The target is the transcription elongation factor GreAB from Myxococcota, possibly a single domain of it.

Target sequence: MDKGEVRKALLEAVEAEMEKAIATAEETRKGATHEESRPENDKDTRGLEASYLARGQAMRVEELGEALTRLRWVETKALGPDDPIGLGALVDVEDEEGEVTTYFLVPVEGGRTLEVGGVTVKVITPAAPFGRALVGLREGDDFELRLRGEVRELVIDKVR

Starting minibinder sequence: SEDEEAERARREAEEFIRRVREMIARRLREMGEESARQLADLFGVLMRSLKRKFSKATTAEEYRELRGRAEIYLDLFEFFVARREEERRRQ

Here is the predicted structure of the unmutated complex.
Amino acid sequence: MDKGEVRKALLEAVEAEMEKAIATAEETRKGATHEESRPENDKDTRGLEASYLARGQAMRVEELGEALTRLRWVETKALGPDDPIGLGALVDVEDEEGEVTTYFLVPVEGGRTLEVGGVTVKVITPAAPFGRALVGLREGDDFELRLRGEVRELVIDKVR
Amino acid sequence: SEDEEAERARREAEEFIRRVREMIARRLREMGEESARQLADLFGVLMRSLKRKFSKATTAEEYRELRGRAEIYLDLFEFFVARREEERRRQ
């Protein structure tokens, strides 16, 4: 699995969400004020309800754009067994039941799930307890994660 | 012919998209450095995506759709500029 393809898939997912937000805002404007097709005409004085909804979608677009800026600089250089986990790491983690999950550690947009080459990849950040616990560990390390009073033991199967 | 219609639409879309990119770049140079950086990053992403789609388009309808997207991006850009100018005036 190429980390460049993982990052590309993440960027594409965020770009697609941003384009959808823009399309929604455009449909709202066309229904209210945009029909006159002038850049400065009435976008802030007519169709107050549509302008409010478009403003909300514009804020979402800005948020997603900031995320894309940060994500495109995530390094995709391969890591090995002697490299500590950090941003850009692609990590296989095994739980106590033997289930292995693949994670991609990035600065933003945690919680997303990607499909890359038939493999499910979960996006995590070091801002959350699970991602924070991974930082600095290496392939073969085990660690504990406390969640709602329950302690779970996990193993780092592979770092890439 | 339909080939001539597609070529005309392509040229019109290409020229309009180029103009939009130039207008955004000019406006960014006139803004404060921090505001310009954030918008340059955002609209850099949007315009690159538009360019990728333009390179794959082949029909007059596709070219007209992409021209329409460029118009929407310009409207959105002006919205962000106006909002930032309003916030600066309030301070």

All structures and binding effects described here are computational predictions that only experiments could confirm.

## Variant 1: L42K

Predicted affinity decreases with L42K, in the binder's second helix. The substitution exchanges a branched hydrocarbon side chain for a flexible, positively charged one. Neither the starting design nor the variant docks reliably in the model, so the loss cannot be traced to a particular contact. The starting design remains the current lead.

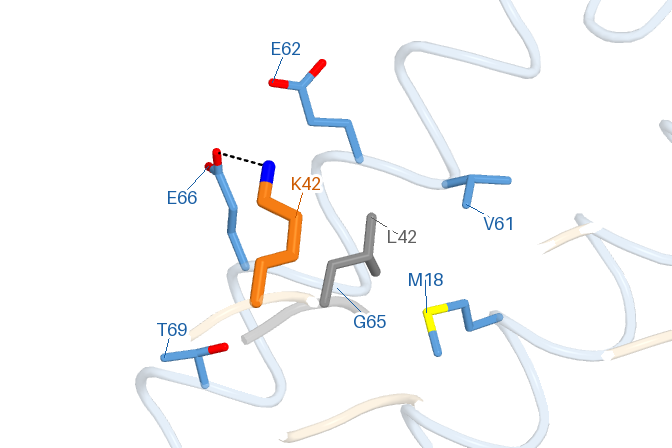
L42K is shown near target Met18, Val61 and Glu62, with the old side chain in gray, the new one in orange and the target's residues in blue. These views use one predicted model apiece and draw its polar contacts as dashes; the text counts only contacts that most of the models share.

## Variant 2: D41L, R69A and L76V

Combining D41L in the second helix with R69A and L76V in the third is predicted to be deleterious. The binder gives up a charge of each sign, and its side chains at positions 69 and 76 become shorter. With the binding mode uncertain before and after, no single substitution can be blamed, and none is kept.

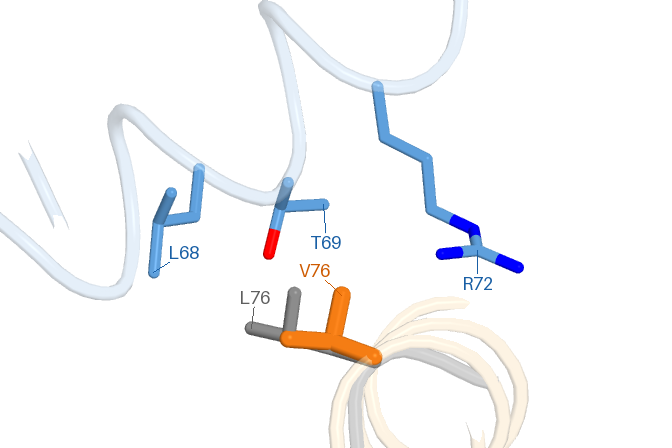
L76V is shown with target Leu68, Thr69 and Arg72, the old binder being superimposed on the new pose.

## Variant 3: S49G, R52E and F79E

This variant carries S49G and R52E in the second helix and F79E in the third, and its predicted affinity falls below that of the current lead. Glycine tends to destabilize a helix, while the glutamates make the binder more negative and replace an aromatic ring. Any of these effects could matter, but the docking is too uncertain to distinguish them. The variant is discarded.

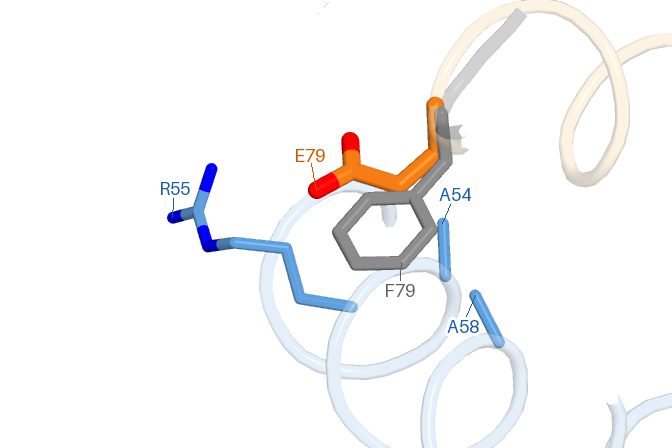
F79E appears beside target Ala54, Arg55 and Ala58, with the old binder overlaid on the new pose.

## Variant 4: D41N

The D41N substitution is predicted to be neutral. Asparagine preserves the approximate size and shape of aspartate while removing its charge, so that charge seems to matter little in this background. The binder still has no well-defined position on the target, and the current lead keeps Asp41.

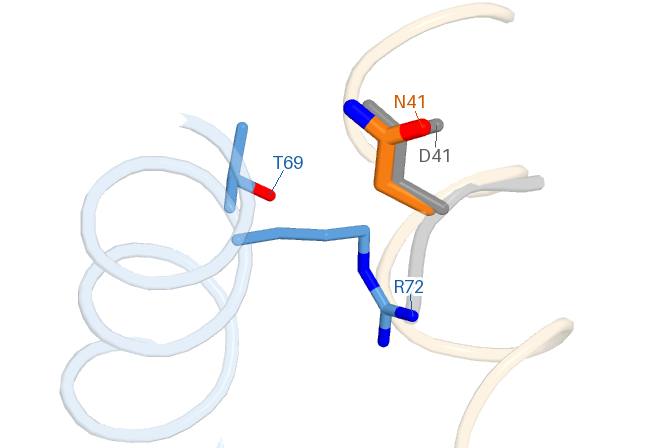
D41N is drawn with target Thr69 and Arg72.

## Variant 5: L46V

Replacing binder Leu46 with valine, L46V, lowers predicted affinity. Valine is also hydrophobic, but it has a shorter reach and branches next to the backbone, which suits a helix less well. Either property might contribute, although there are no dependable contacts to support an explanation. Leu46 is retained.

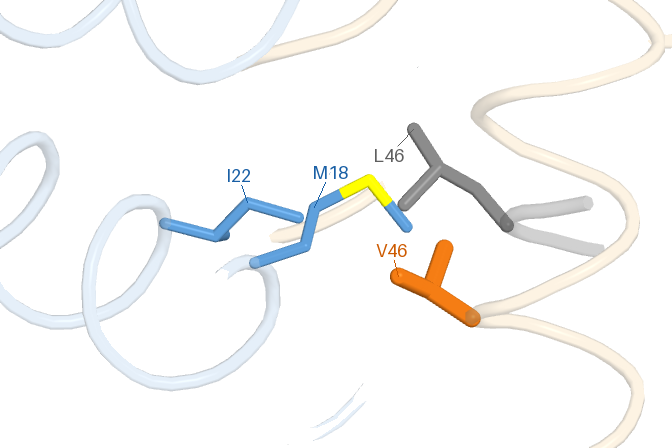
L46V is shown alongside target Met18 and Ile22.

## Variant 6: I72H

In the third helix, I72H is predicted to be deleterious. A polar imidazole ring takes the place of an aliphatic side chain, changing both shape and hydrogen-bonding needs. The model places neither version of the binder with certainty, leaving the structural cause open. The current lead is unchanged.

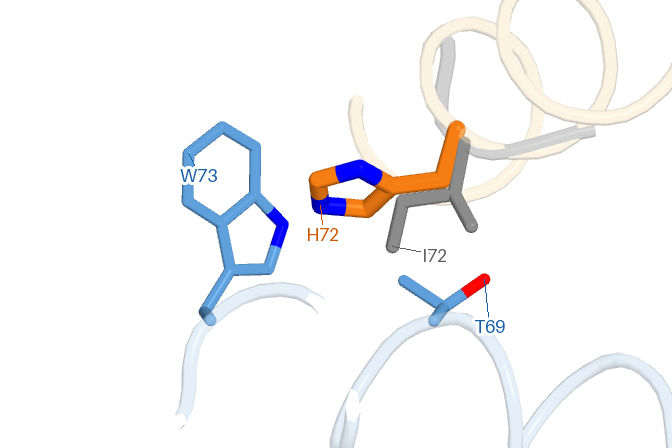
I72H is shown with target Thr69 and Trp73, after superposition of the old binder on the new pose.

## Variant 7: Y73W, D75E and R84E

Predicted affinity decreases when Y73W, D75E and R84E are introduced together in the third helix. They enlarge an aromatic side chain, lengthen an acidic one and reverse a positive charge. No stable binding mode emerges from which to separate their effects, and the set is dropped.

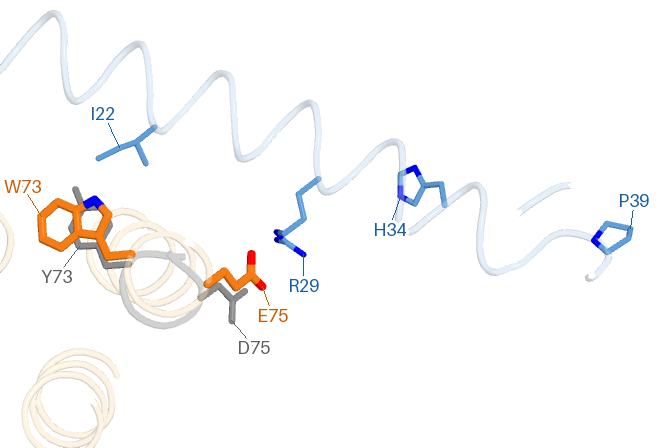
D75E and Y73W are drawn with target Ile22, Arg29, His34 and Pro39.

## Variant 8: L42R

The L42R variant also has lower predicted affinity than the current lead, and its placement on the target is unresolved. Lysine and arginine have now both fared worse than leucine at binder position 42. This suggests that a hydrophobic side chain serves better there than a long cationic one, and Leu42 stays.

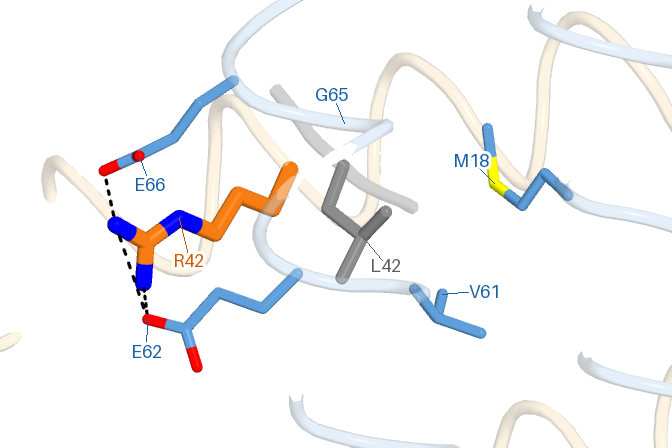
L42R appears near target Met18, Val61, Glu62 and Glu66.

## Variant 9: R48P, D75T and F79T

Together, R48P in the second helix and D75T and F79T in the third are predicted to be deleterious. Proline cannot donate the backbone hydrogen bond that a helix needs, and threonine has only a modest helical propensity. A less stable scaffold is therefore plausible, but no reliable contacts account for the result. The starting design is still the current lead.

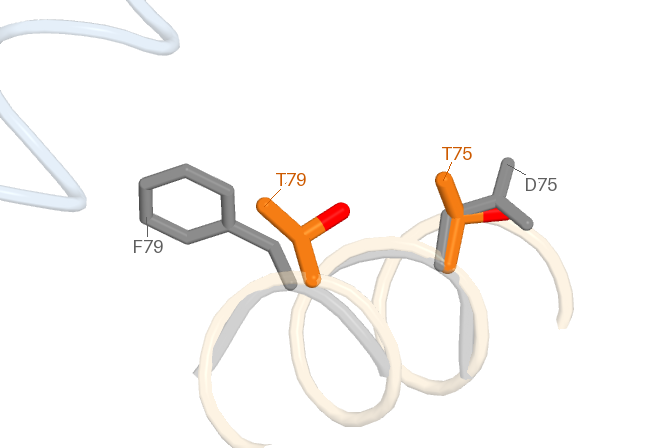
D75T and F79T are shown with the old binder overlaid on the new pose, and no target residue lies close enough to be drawn.

## Variant 10: L76F

With L76F in the third helix, predicted affinity increases greatly. The leucine-bearing design had no settled binding mode, whereas the variant adopts a defined one, with binder Phe76 resting against target Ala25, Ala58 and Val61.

These residues come from two helical stretches of the target. Their short, nonpolar side chains plausibly leave a shallow hollow, which a broad phenyl ring can cover more fully than leucine. Because this is the only substitution, the gain belongs to it, and the ring probably acts as an anchor that allows neighboring binder residues to engage. The variant becomes the current lead.

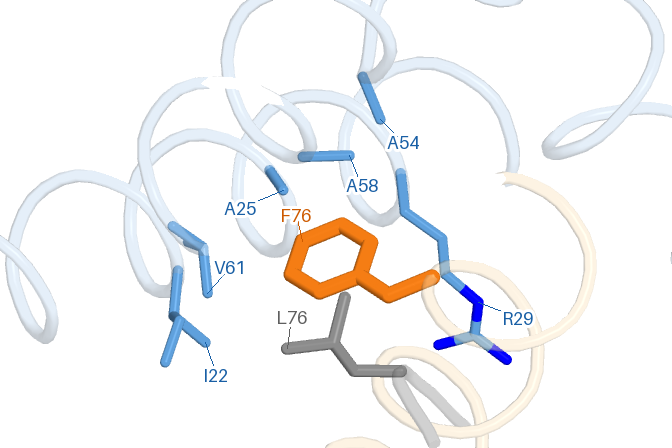
L76F is shown among target Ile22, Ala25, Arg29, Ala54, Ala58 and Val61.

## Variant 11: F80L

One helical turn farther along, F80L is predicted to be strongly deleterious. In the current lead, binder Phe80 lies against target Ala58 and Glu62. Leucine only grazes them, and the binder shifts.

In the new position, binder Leu46 meets target Met18 and Ile22, and binder Ser49 forms a hydrogen bond with target Glu19. However, binder Arg69 loses both its packing against target Ile22 and its salt bridge to target Glu26, and binder Glu71 parts from target Arg29. The ring at position 80 thus appears to hold the third helix in register, a role that the smaller leucine fills poorly. Phe80 is kept.

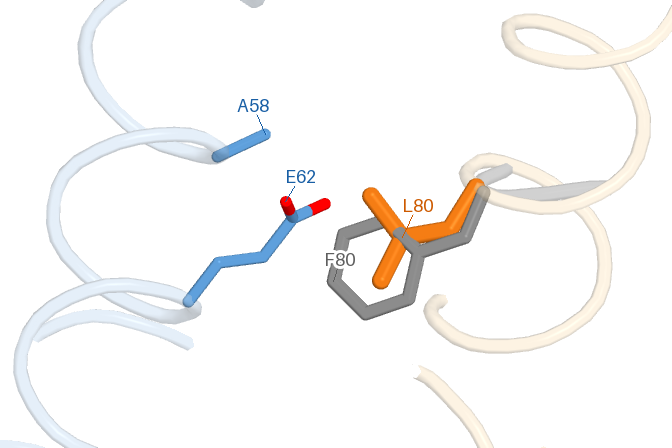
F80L is drawn with target Ala58 and Glu62, the old binder being superimposed on the new pose.

## Variant 12: I72H, D75I and R83V

Predicted affinity drops sharply when I72H, D75I and R83V are combined in the third helix. In the current lead, binder Ile72 packs against target Arg29, binder Arg83 pairs with target Glu62, and binder Asp75 has no persistent partner. The variant no longer settles into a defined complex.

Valine cannot replace the salt bridge, and histidine may suit the hydrocarbon portion of Arg29 less well than isoleucine. The latter would agree with the earlier loss from I72H alone, although the contributions cannot be separated here. None of the substitutions is carried forward.

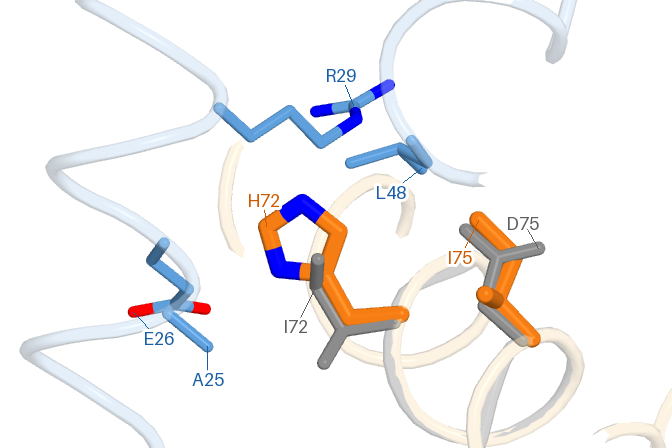
I72H and D75I are shown with target Ala25, Glu26, Arg29 and Leu48, with the variant overlaid on the earlier design's pose.

## Variant 13: V45Y, E65R and Y73F

The combination of V45Y in the second helix with E65R and Y73F in the third is predicted to be beneficial. Binder Val45 made no lasting contact, but the larger Tyr45 reaches target Glu15, Met18 and Leu68. Binder Glu65 only brushed the like-charged target Glu26, whereas Arg65 forms a salt bridge with it. At position 73, phenylalanine maintains the packing against target Ile22 that tyrosine provided, so the hydroxyl is unnecessary for that contact.

A salt bridge between binder Lys53 and target Glu19 is lost. The added packing and better charge complementarity probably outweigh it, but no substitution can be credited individually. All three join L76F in the current lead.

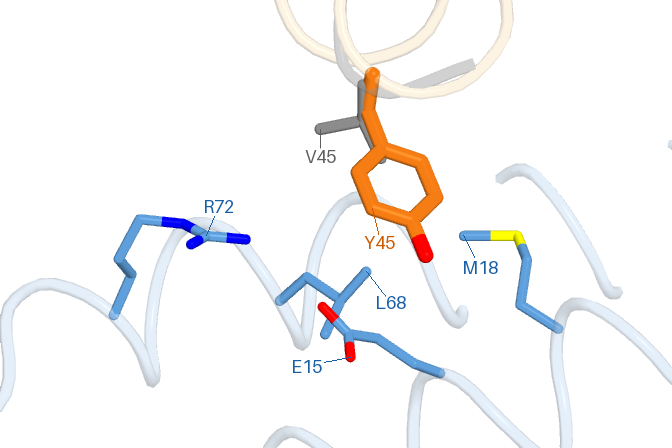
V45Y is shown with target Glu15, Met18, Leu68 and Arg72.

## Variant 14: F79K

Predicted affinity is essentially unchanged by F79K. Binder Phe79 packs against target Arg55, Ala58 and Met59, while the lysine forms a salt bridge with target Glu19 in a different binding pose. The similar outcome therefore compares two distinct arrangements, and it does not show that lysine can do the ring's job at the original site. The current lead retains Phe79.

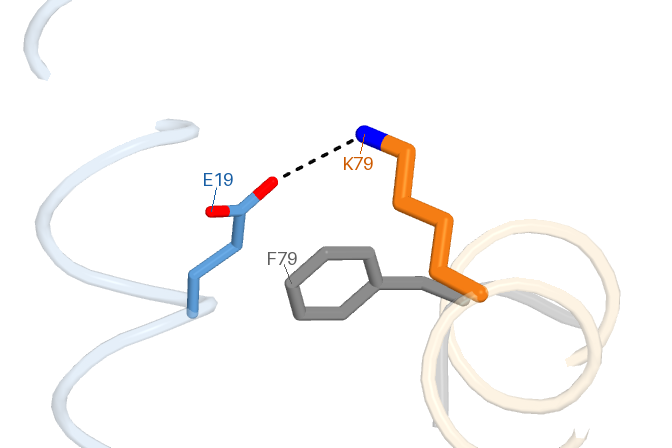
F79K is drawn with target Glu19, after superposition of the old binder on the new pose.

## Variant 15: F73R

The F73R substitution causes a large decrease in predicted affinity. Binder Phe73 covers target Ile22, whereas arginine instead pairs with target Glu19. Binder Lys53 and Ser49 also engage Glu19, and binder Leu46 gains contact with target Met18. Meanwhile, binder Arg69 loses its salt bridge to Glu19, and binder Arg65 its bridge to target Glu26.

The new polar contacts apparently fail to repay these losses. Tyrosine and phenylalanine both pack against Ile22, which suggests that this spot is better served by a ring than by another charge competing for Glu19. Phe73 stays.

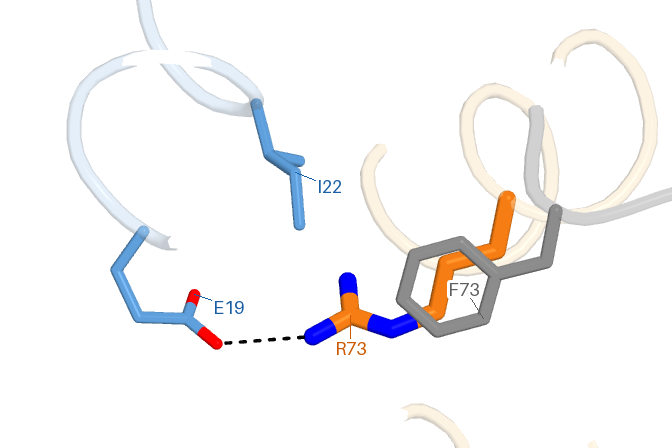
F73R is shown beside target Glu19 and Ile22.

## Variant 16: R84Q

Near the end of the third helix, R84Q is predicted to be neutral. Binder Arg84 forms a salt bridge with target Glu62, while glutamine finds no consistent partner. Elsewhere, binder Leu46 gains contact with target Val61. The bridge may be dispensable because binder Arg83 also pairs with Glu62, or the new packing may offset its loss. The substitution is not adopted.

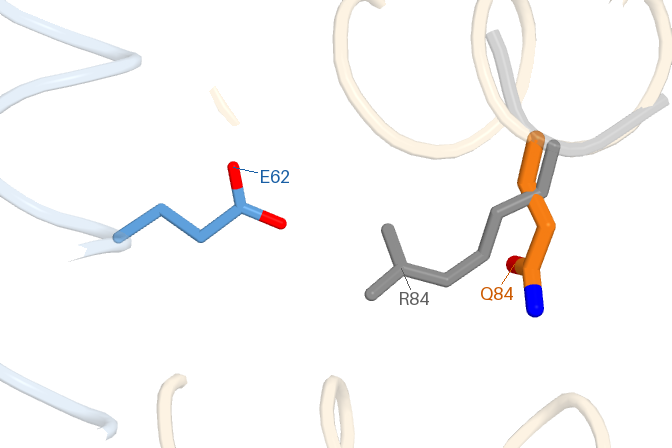
R84Q is drawn with target Glu62.

## The final design

The best design overall is variant 13, which carries V45Y, E65R, Y73F and L76F. Its predicted affinity is far higher than that of the starting design, and its modelled interface is well defined.

Final sequence: SEDEEAERARREAEEFIRRVREMIARRLREMGEESARQLADLFGYLMRSLKRKFSKATTAEEYRRLRGRAEIFLDFFEFFVARREEERRRQ

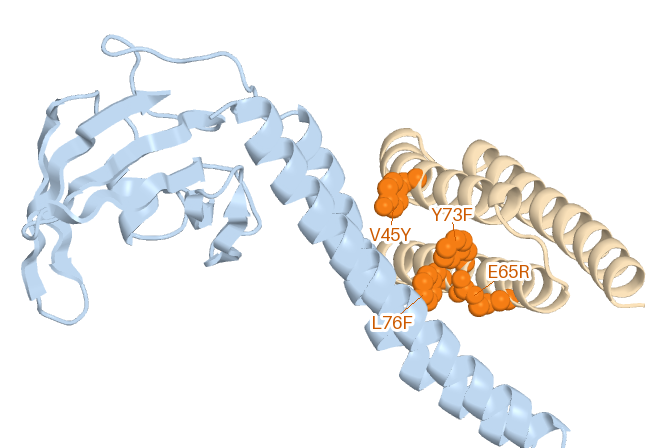
The whole final complex is shown with the target in pale blue, the binder in pale orange and the side chains that differ from the start as orange spheres.

## What the predictions favor

The predictions favor an aromatic core on the binder's third helix. The clearest preferences are for phenylalanine over leucine at position 76, against target Ala25, Ala58 and Val61, and at position 80, against target Ala58 and Glu62. Binder Phe73 covers target Ile22, and binder Ile72 packs along target Ala25, Glu26 and Arg29. Binder Phe79 extends the core toward target Arg55 and Met59, although lysine fares similarly in another pose. From the binder's second helix, Leu42 contacts target Val61, Tyr45 spans target Glu15, Met18 and Leu68, and Gln38 hydrogen-bonds to target Glu66.

Complementary charges surround this core. Binder Arg65 and Arg69 pair with target Glu26, with Arg69 also reaching target Glu19, and binder Glu71 and Asp75 pair with target Arg29. Binder Arg83 and Arg84 meet target Glu62, though Arg84 appears replaceable. The predictions disfavor trading the rings at binder positions 76 and 80 for leucine, placing a positive charge at 42 or 73, putting histidine at 72, and shortening Leu46 to valine.